Changing a minibinder against a HEPN domain-containing protein

The target is a HEPN domain-containing protein from Sphingomonadaceae.

Target sequence: MSAELARLLYHTGRSHAGAACLLYRAAVEYAADEGIDDPVSQAFNGPNSLSIQYLLGLGLELMLKSAIVAWDGSADAKYLQDQIRHDLVKALNEAEKRGFASQSPHLREIVEVLQKPYFKHWFRYQRPDQFALPGDFDQVVHLLQVLEAELTAKLDAADAEAPKQA

Starting binder: LFPVPDFDGDGDDDDDNDKLVRRLMENQMIQFFMIPDKERKLEVGREFLRYLRELLDRGRFGDDTRRRIVERAEQVEFVIRLLERALQ

Predicted complex (target, then binder):
Amino acid sequence: MSAELARLLYHTGRSHAGAACLLYRAAVEYAADEGIDDPVSQAFNGPNSLSIQYLLGLGLELMLKSAIVAWDGSADAKYLQDQIRHDLVKALNEAEKRGFASQSPHLREIVEVLQKPYFKHWFRYQRPDQFALPGDFDQVVHLLQVLEAELTAKLDAADAEAPKQA
Amino acid sequence: LFPVPDFDGDGDDDDDNDKLVRRLMENQMIQFFMIPDKERKLEVGREFLRYLRELLDRGRFGDDTRRRIVERAEQVEFVIRLLERALQ
Repeated sequence: MSAELARLLYHTGRSHAGAACLLYRAAVEYAADEGIDDPVSQAFNGPNSLSIQYLLGLGLELMLKSAIVAWDGSADAKYLQDQIRHDLVKALNEAEKRGFASQSPHLREIVEVLQKPYFKHWFRYQRPDQFALPGDFDQVVHLLQVLEAELTAKLDAADAEAPKQA
Repeated sequence: LFPVPDFDGDGDDDDDNDKLVRRLMENQMIQFFMIPDKERKLEVGREFLRYLRELLDRGRFGDDTRRRIVERAEQVEFVIRLLERALQ
């Protein structure tokens, strides 16, 4: 079991998710300062929108990989690289198979919305048909809050118990 | 952390209060998420919940904004419960 791998994945994923939130906030504030009528829509369709969505996808990928390792101590970096890669839906499915049952509302919905553009690397390239997240970023922030609480609780319990798996 | 807006309705206007509070809540939810320490996050979460309830009690908002404030309070309360269980 690699509690260290699960913590590394969690902390790295949280860092990217946090960056997505901070960039979203900055994009909205910039649009508001420029007098744009709908600053939130501009943030999702403006120059930073691809980066916000990419960082969110990357944050979720790593946090879901952390769940896989935390709920199955035999999962390792090679397994995550070879079998999961960047497939958000697969990462969620594999975490759930191992017993991860998130109380985050809309987790699967958000993962599915991001799956195609993230897996196809649309966020890495400027494509003409921009993808926009659903208009309520507050749901995304709440999802991240609950995910953080669930993952850190699992990781902390594993440290306190020091379990030996058969 | 949680500035109380001017509830008078004097002065400006109208849907501006709704826009201000929605923007503030969005920023506050992000700031709440960004707190890394569980004990500090719980302390801030309790302050945040009190603030949201005060907005509902004293504020004059449209129905949609009031529903959003209620939803945020429920979300914050849920996170508080998760943190309390984790820190037992």

All structures and effects on binding described here come from computation, not from measurement.

We begin with Glu26Leu + Gln75Met, and computed binding stays about level. In the binder's first helix, leucine still touches the target's Tyr24 and Asp138, giving up a hydrogen bond to the former while removing a like charge beside the latter. In the third helix, methionine keeps the contact with target His142 and also reaches Gln145. Gains and losses may cancel, and the starting design remains the running best.

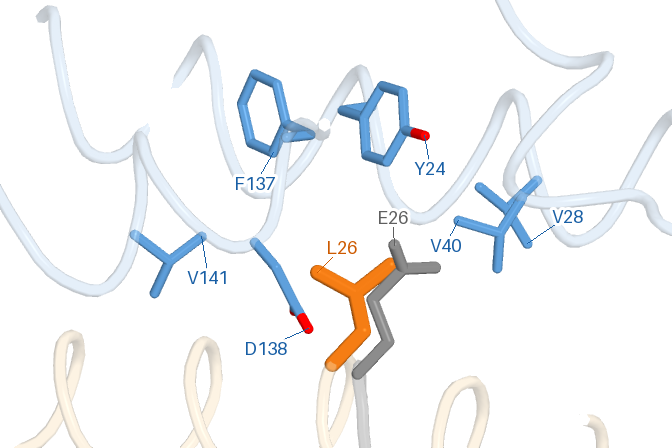
Glu26Leu is shown near target Tyr24 and Asp138, with the old side chain gray, the new one orange and target residues blue. Dashes in these pictures mark polar contacts in a single prediction; the discussion ignores those that don't recur across predictions.

The next candidate, Phe33Leu + Met34Ser, is predicted to weaken binding greatly. In the running best, binder Phe33 rests against the target's Cys21, Leu144 and Gln145, and binder Met34 against its Gly18 and Leu22. With the smaller side chains, the binder cannot be placed reliably. Lost hydrophobic packing is a likely cause, though we cannot separate the two changes.

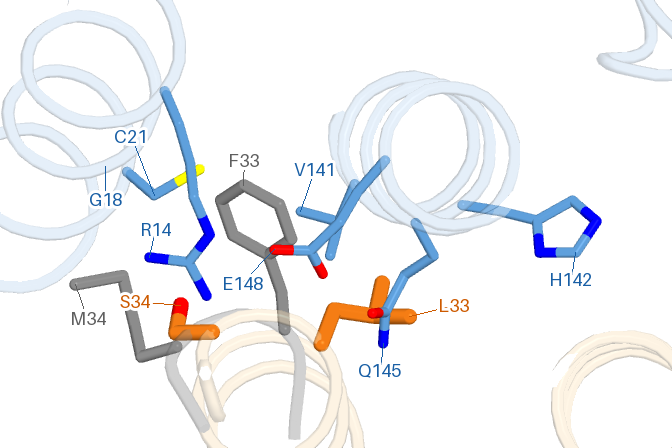
Phe33Leu + Met34Ser is overlaid on the earlier pose, near target Arg14, Gly18, Cys21 and Gln145.

With Arg23Met + Glu26Ala, computed binding goes down. Binder position 23 moves its contact from the target's Val28 to Ala32, and the short alanine only grazes target Tyr24, to which glutamate makes a hydrogen bond. Binder Ile35 also loses its backbone hydrogen bond to target Arg14. Those losses may outweigh the contacts gained elsewhere, and neither change is kept.

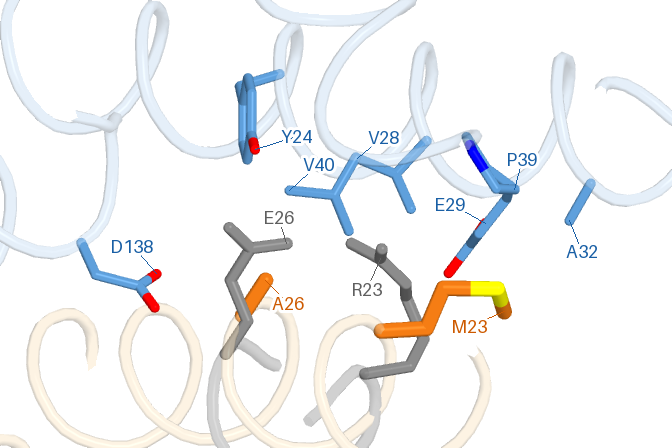
Arg23Met + Glu26Ala appears with target Tyr24, Val28, Ala32 and Asp138.

Phe32Trp + Arg72Met is computed to be favorable. The changed residues do not explain this well: tryptophan has less contact with target Gln145 than phenylalanine does, and methionine stays against target Asp138 without arginine's salt bridge. Elsewhere, binder Arg23 gains a salt bridge to target Glu29, and binder Phe33 trades packing against target Cys21 for Arg14, so the benefit may be indirect. Both changes enter the running best.

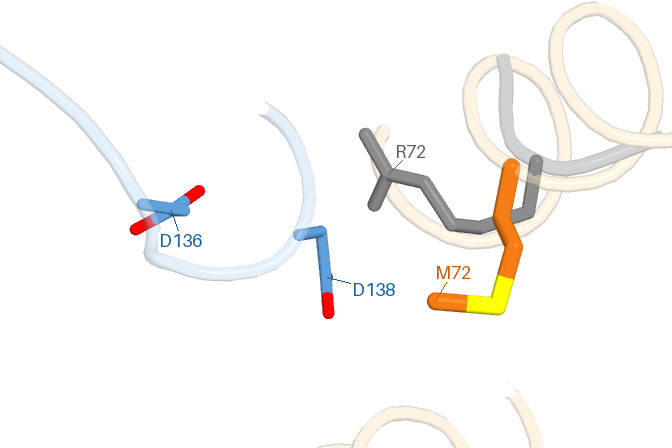
Arg72Met is drawn beside target Asp136 and Asp138.

Now take Gln75Leu, for which computed binding goes down sharply. Glutamine here touches the target's His142, while leucine also reaches Gln145 and Val146. But the binder shifts, and its Arg23 loses contact with target Val28 and Glu29, salt bridge included. Perhaps the branched leucine fits only by displacing the binder, whereas the more flexible methionine tried earlier can adapt. The change is dropped.

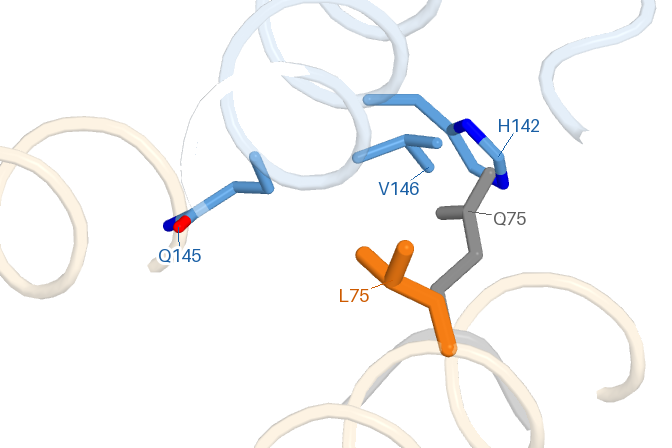
Gln75Leu is shown near target His142, Gln145 and Val146, with the old binder overlaid on the new pose.

Asn27Asp makes little difference to predicted binding. In the binder's first helix, asparagine lies against the target's Arg25 and hydrogen-bonds to its Glu29. Aspartate exchanges that bond for a salt bridge with Arg25, while the bridge from binder Arg23 to target Glu29 disappears. It looks like an even trade, and asparagine stays.

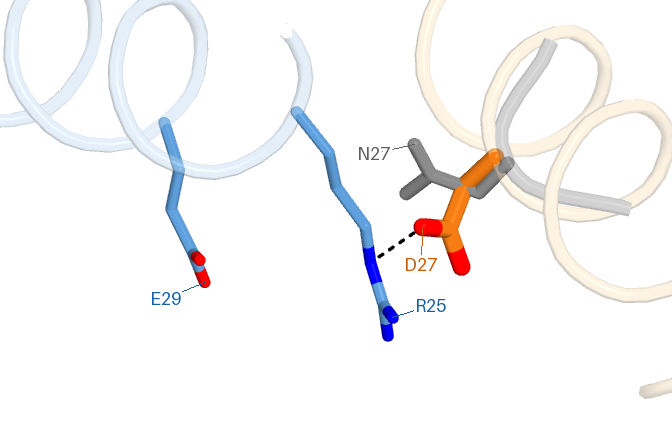
Asn27Asp is seen with target Arg25 and Glu29.

Val79Ile, in the third helix, comes out about equal by the score. Valine already touches the target's Gln145, and isoleucine extends to His142 and Val146 as well. Touching more residues brings no evident benefit here, so the running best keeps valine.

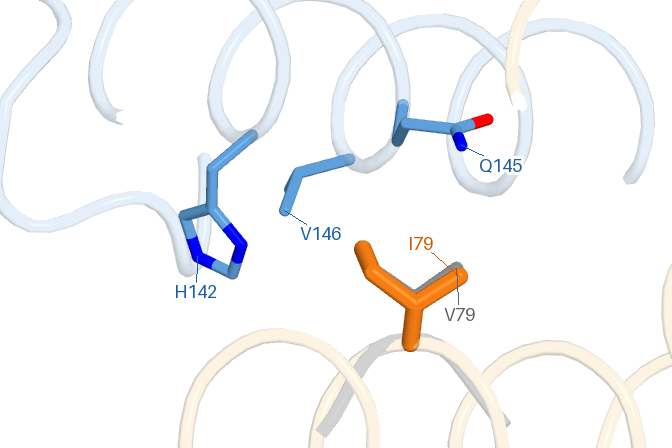
Val79Ile is drawn against target His142, Gln145 and Val146.

Gln75Lys is predicted to strengthen binding. Lysine lies against target His142 just as glutamine does, and the added contact is far off, between binder Phe33 and target Gly18. The local contacts therefore explain little. A flexible, positive side chain may suit the neighborhood of the target's Asp136 and Asp138 better than glutamine, methionine or leucine, although no salt bridge appears. Lysine is carried forward.

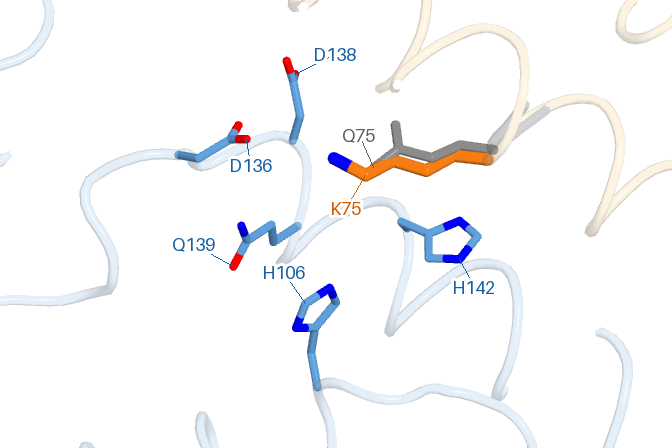
Gln75Lys appears among target Asp136, Asp138, Gln139 and His142.

Next comes Glu26Arg + Pro36Glu, and computed binding goes up. Binder Arg26 gives up the hydrogen bond to target Tyr24 but lies against Tyr24 and Val28, and it replaces a like charge near target Asp138 with a salt bridge to target Glu29. In the loop after the first helix, proline hardly reaches target Arg14, whereas glutamate leans on it and forms a salt bridge. Both changes plausibly improve the match of charges, but neither is tested alone. They join the running best together.

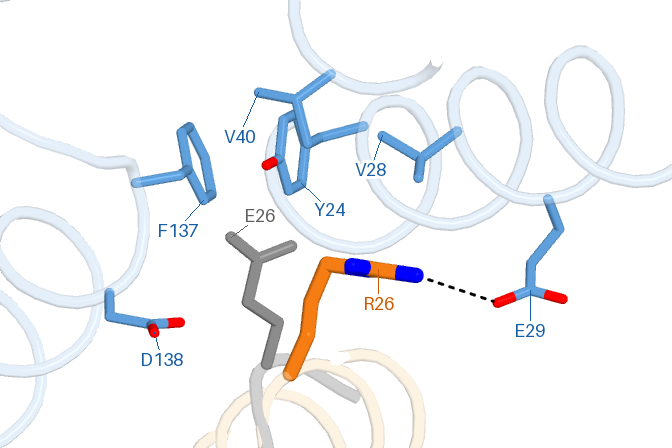
Glu26Arg is shown with target Tyr24, Val28, Glu29 and Asp138.

Lys38Leu is computed to be strongly unfavorable. This lysine, in the binder's second helix, makes a hydrogen bond to target Thr152 and a salt bridge to target Asp156. Leucine's side chain can do neither, and no dependable model of the complex emerges. Because this is a single change, it suggests that the lysine is an important polar anchor. The running best retains it.

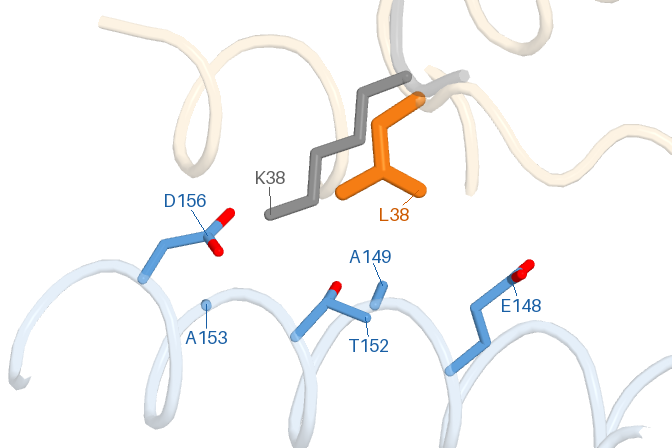
Lys38Leu is superimposed on the earlier pose, near target Thr152 and Asp156.

The candidate Ile30Leu + Lys38His is far inferior by the score. Binder Leu30 spreads beyond the target's Cys21 to Tyr24, Arg25, Phe137 and Val141. Histidine touches target Thr152 but lacks both of lysine's polar links. Given the previous result, losing them is the likelier cause, though Leu30 may contribute. Both changes are left behind.

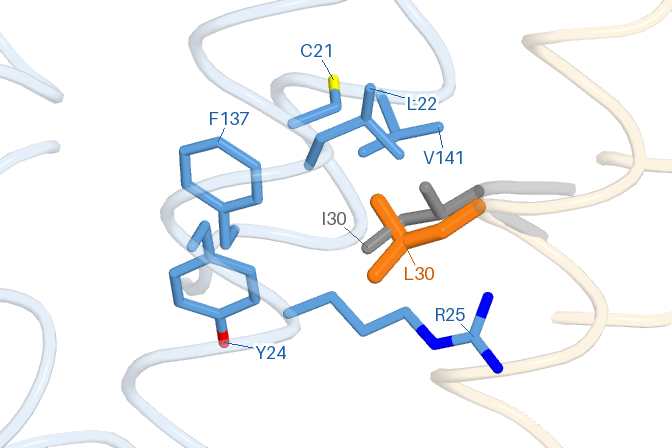
Ile30Leu is drawn among target Cys21, Tyr24, Arg25, Phe137 and Val141.

Met34Ile + Ile35Phe is predicted to weaken binding. Binder Ile34 still covers target Gly18 and Leu22 and adds a backbone hydrogen bond to target Arg14, while binder Phe35 keeps its own backbone bond there. Nothing in those contacts accounts for the decline, although a distant salt bridge from binder Arg68 to target Asp136 is lost. The running best stands.

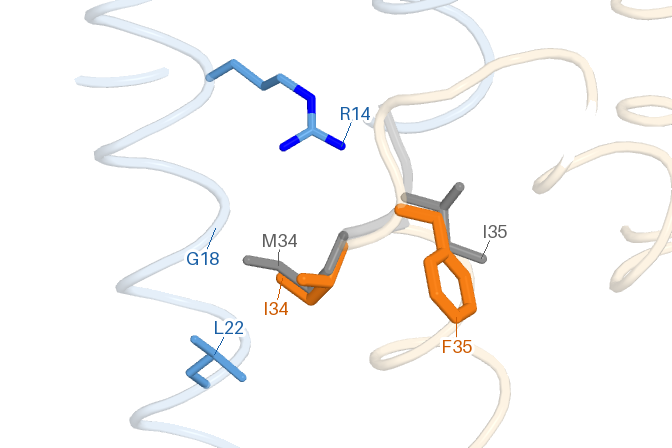
Met34Ile + Ile35Phe appears beside target Arg14, Gly18 and Leu22.

With Arg50Glu, computed binding is essentially unchanged. Neither side chain at this second-helix position keeps any lasting contact with the target, which probably explains why even a reversal of charge is tolerated. The change is not adopted.

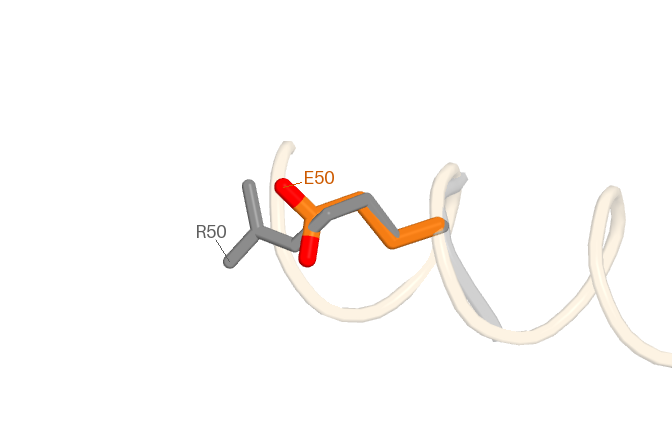
Arg50Glu is shown with no target residue near enough to draw.

For Phe33Asp, computed binding goes down steeply. In the running best, the phenylalanine nestles among the target's Arg14, Ala17, Gly18, Leu144 and Gln145. Aspartate gains a salt bridge to Arg14, but gives up most of that packing and brings a negative charge close to target Glu148. The binder's Ile35 and Glu36 also lose their hold on target Arg14. A new ion pair apparently cannot replace the ring and the network around it, so phenylalanine stays.

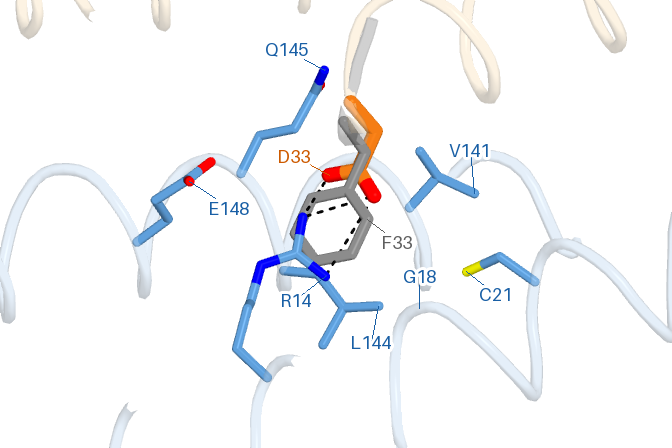
Phe33Asp is seen among target Arg14, Gly18, Leu144, Gln145 and Glu148.

Ile35Gln + Lys38Gly is computed to be highly unfavorable, and the binder's position on the target becomes uncertain. Binder Ile35 bonds to target Arg14 through its backbone, which glutamine could in principle also do. Glycine, however, has no side chain to reach target Thr152 or Asp156. That fits the other replacements of binder Lys38, without ruling out a cost from glutamine. Neither change is kept.

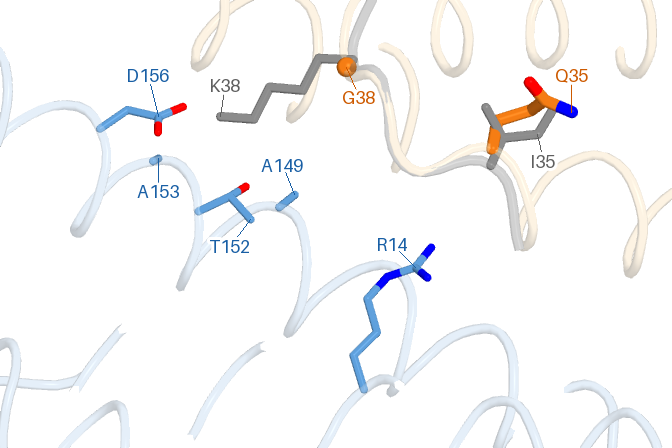
Ile35Gln + Lys38Gly is overlaid on the earlier pose, with target Arg14, Thr152 and Asp156.

Phe78His is superior by the score. In the binder's third helix, phenylalanine touches the target's Gln103, His142 and Val146. Histidine lets go of Val146, keeps the others and adds a hydrogen bond to His142, while binder Lys75 settles against target Asp138. A ring that can hydrogen-bond seems to suit this partly polar patch, and the change is kept.

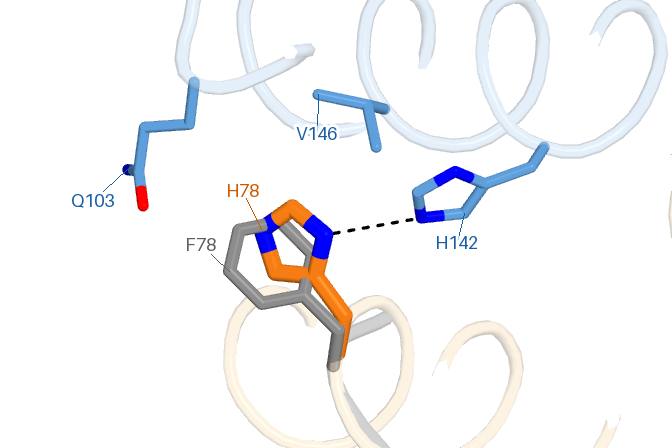
Phe78His is drawn with target Gln103, His142 and Val146.

That candidate is the overall best. It carries Glu26Arg + Phe32Trp + Pro36Glu + Arg72Met + Gln75Lys + Phe78His, its computed binding is far above that of the start, and its interface is predicted with confidence.

Final binder: LFPVPDFDGDGDDDDDNDKLVRRLMRNQMIQWFMIEDKERKLEVGREFLRYLRELLDRGRFGDDTRRRIVEMAEKVEHVIRLLERALQ

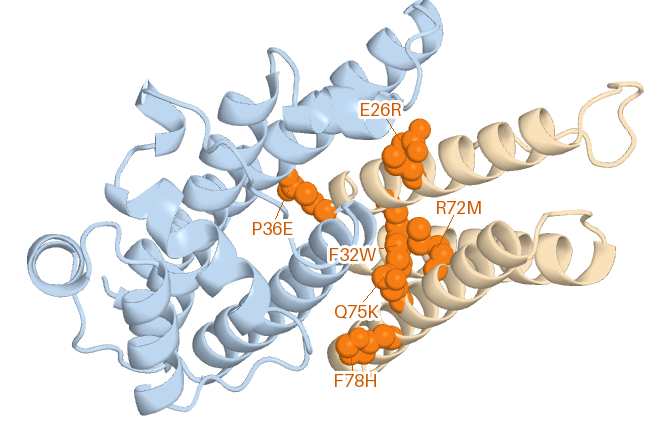
The whole final complex shows the target in pale blue and the binder in pale orange, with side chains that differ from the start as orange spheres.

So what does this target want? At the end of the binder's first helix, the predictions favor large hydrophobic side chains: Phe33 against the target's Ala17, Gly18 and Leu144, and Met34 against its Gly18 and Leu22. The adjoining binder loop holds target Arg14 through the backbone of Ile35 and an acidic Glu36. In the second helix, the predictions strongly favor Lys38, reaching target Thr152 and Asp156. Binder Lys41 pairs with target Glu148 nearby, but is never varied.

Earlier in the first helix, the favored design has Ile30 against target Cys21, with binder Arg23 and Asn27 engaging target Glu29. Binder Arg26 lies over target Tyr24 and Val28, though its salt bridge is absent from the final model. Around target His142, the predictions favor a lysine at binder position 75 and a polar ring at 78. Support for binder Arg26 with Glu36, and Trp32 with Met72, applies only to each pair.

The predictions argue against shrinking binder positions 33 and 34 together, putting aspartate at 33, replacing Lys38 or putting leucine at 75, and less strongly against Arg23Met + Glu26Ala and Met34Ile + Ile35Phe. Overall, they favor keeping the hydrophobic center and matching the charges and hydrogen bonds around it over simply touching more of the target.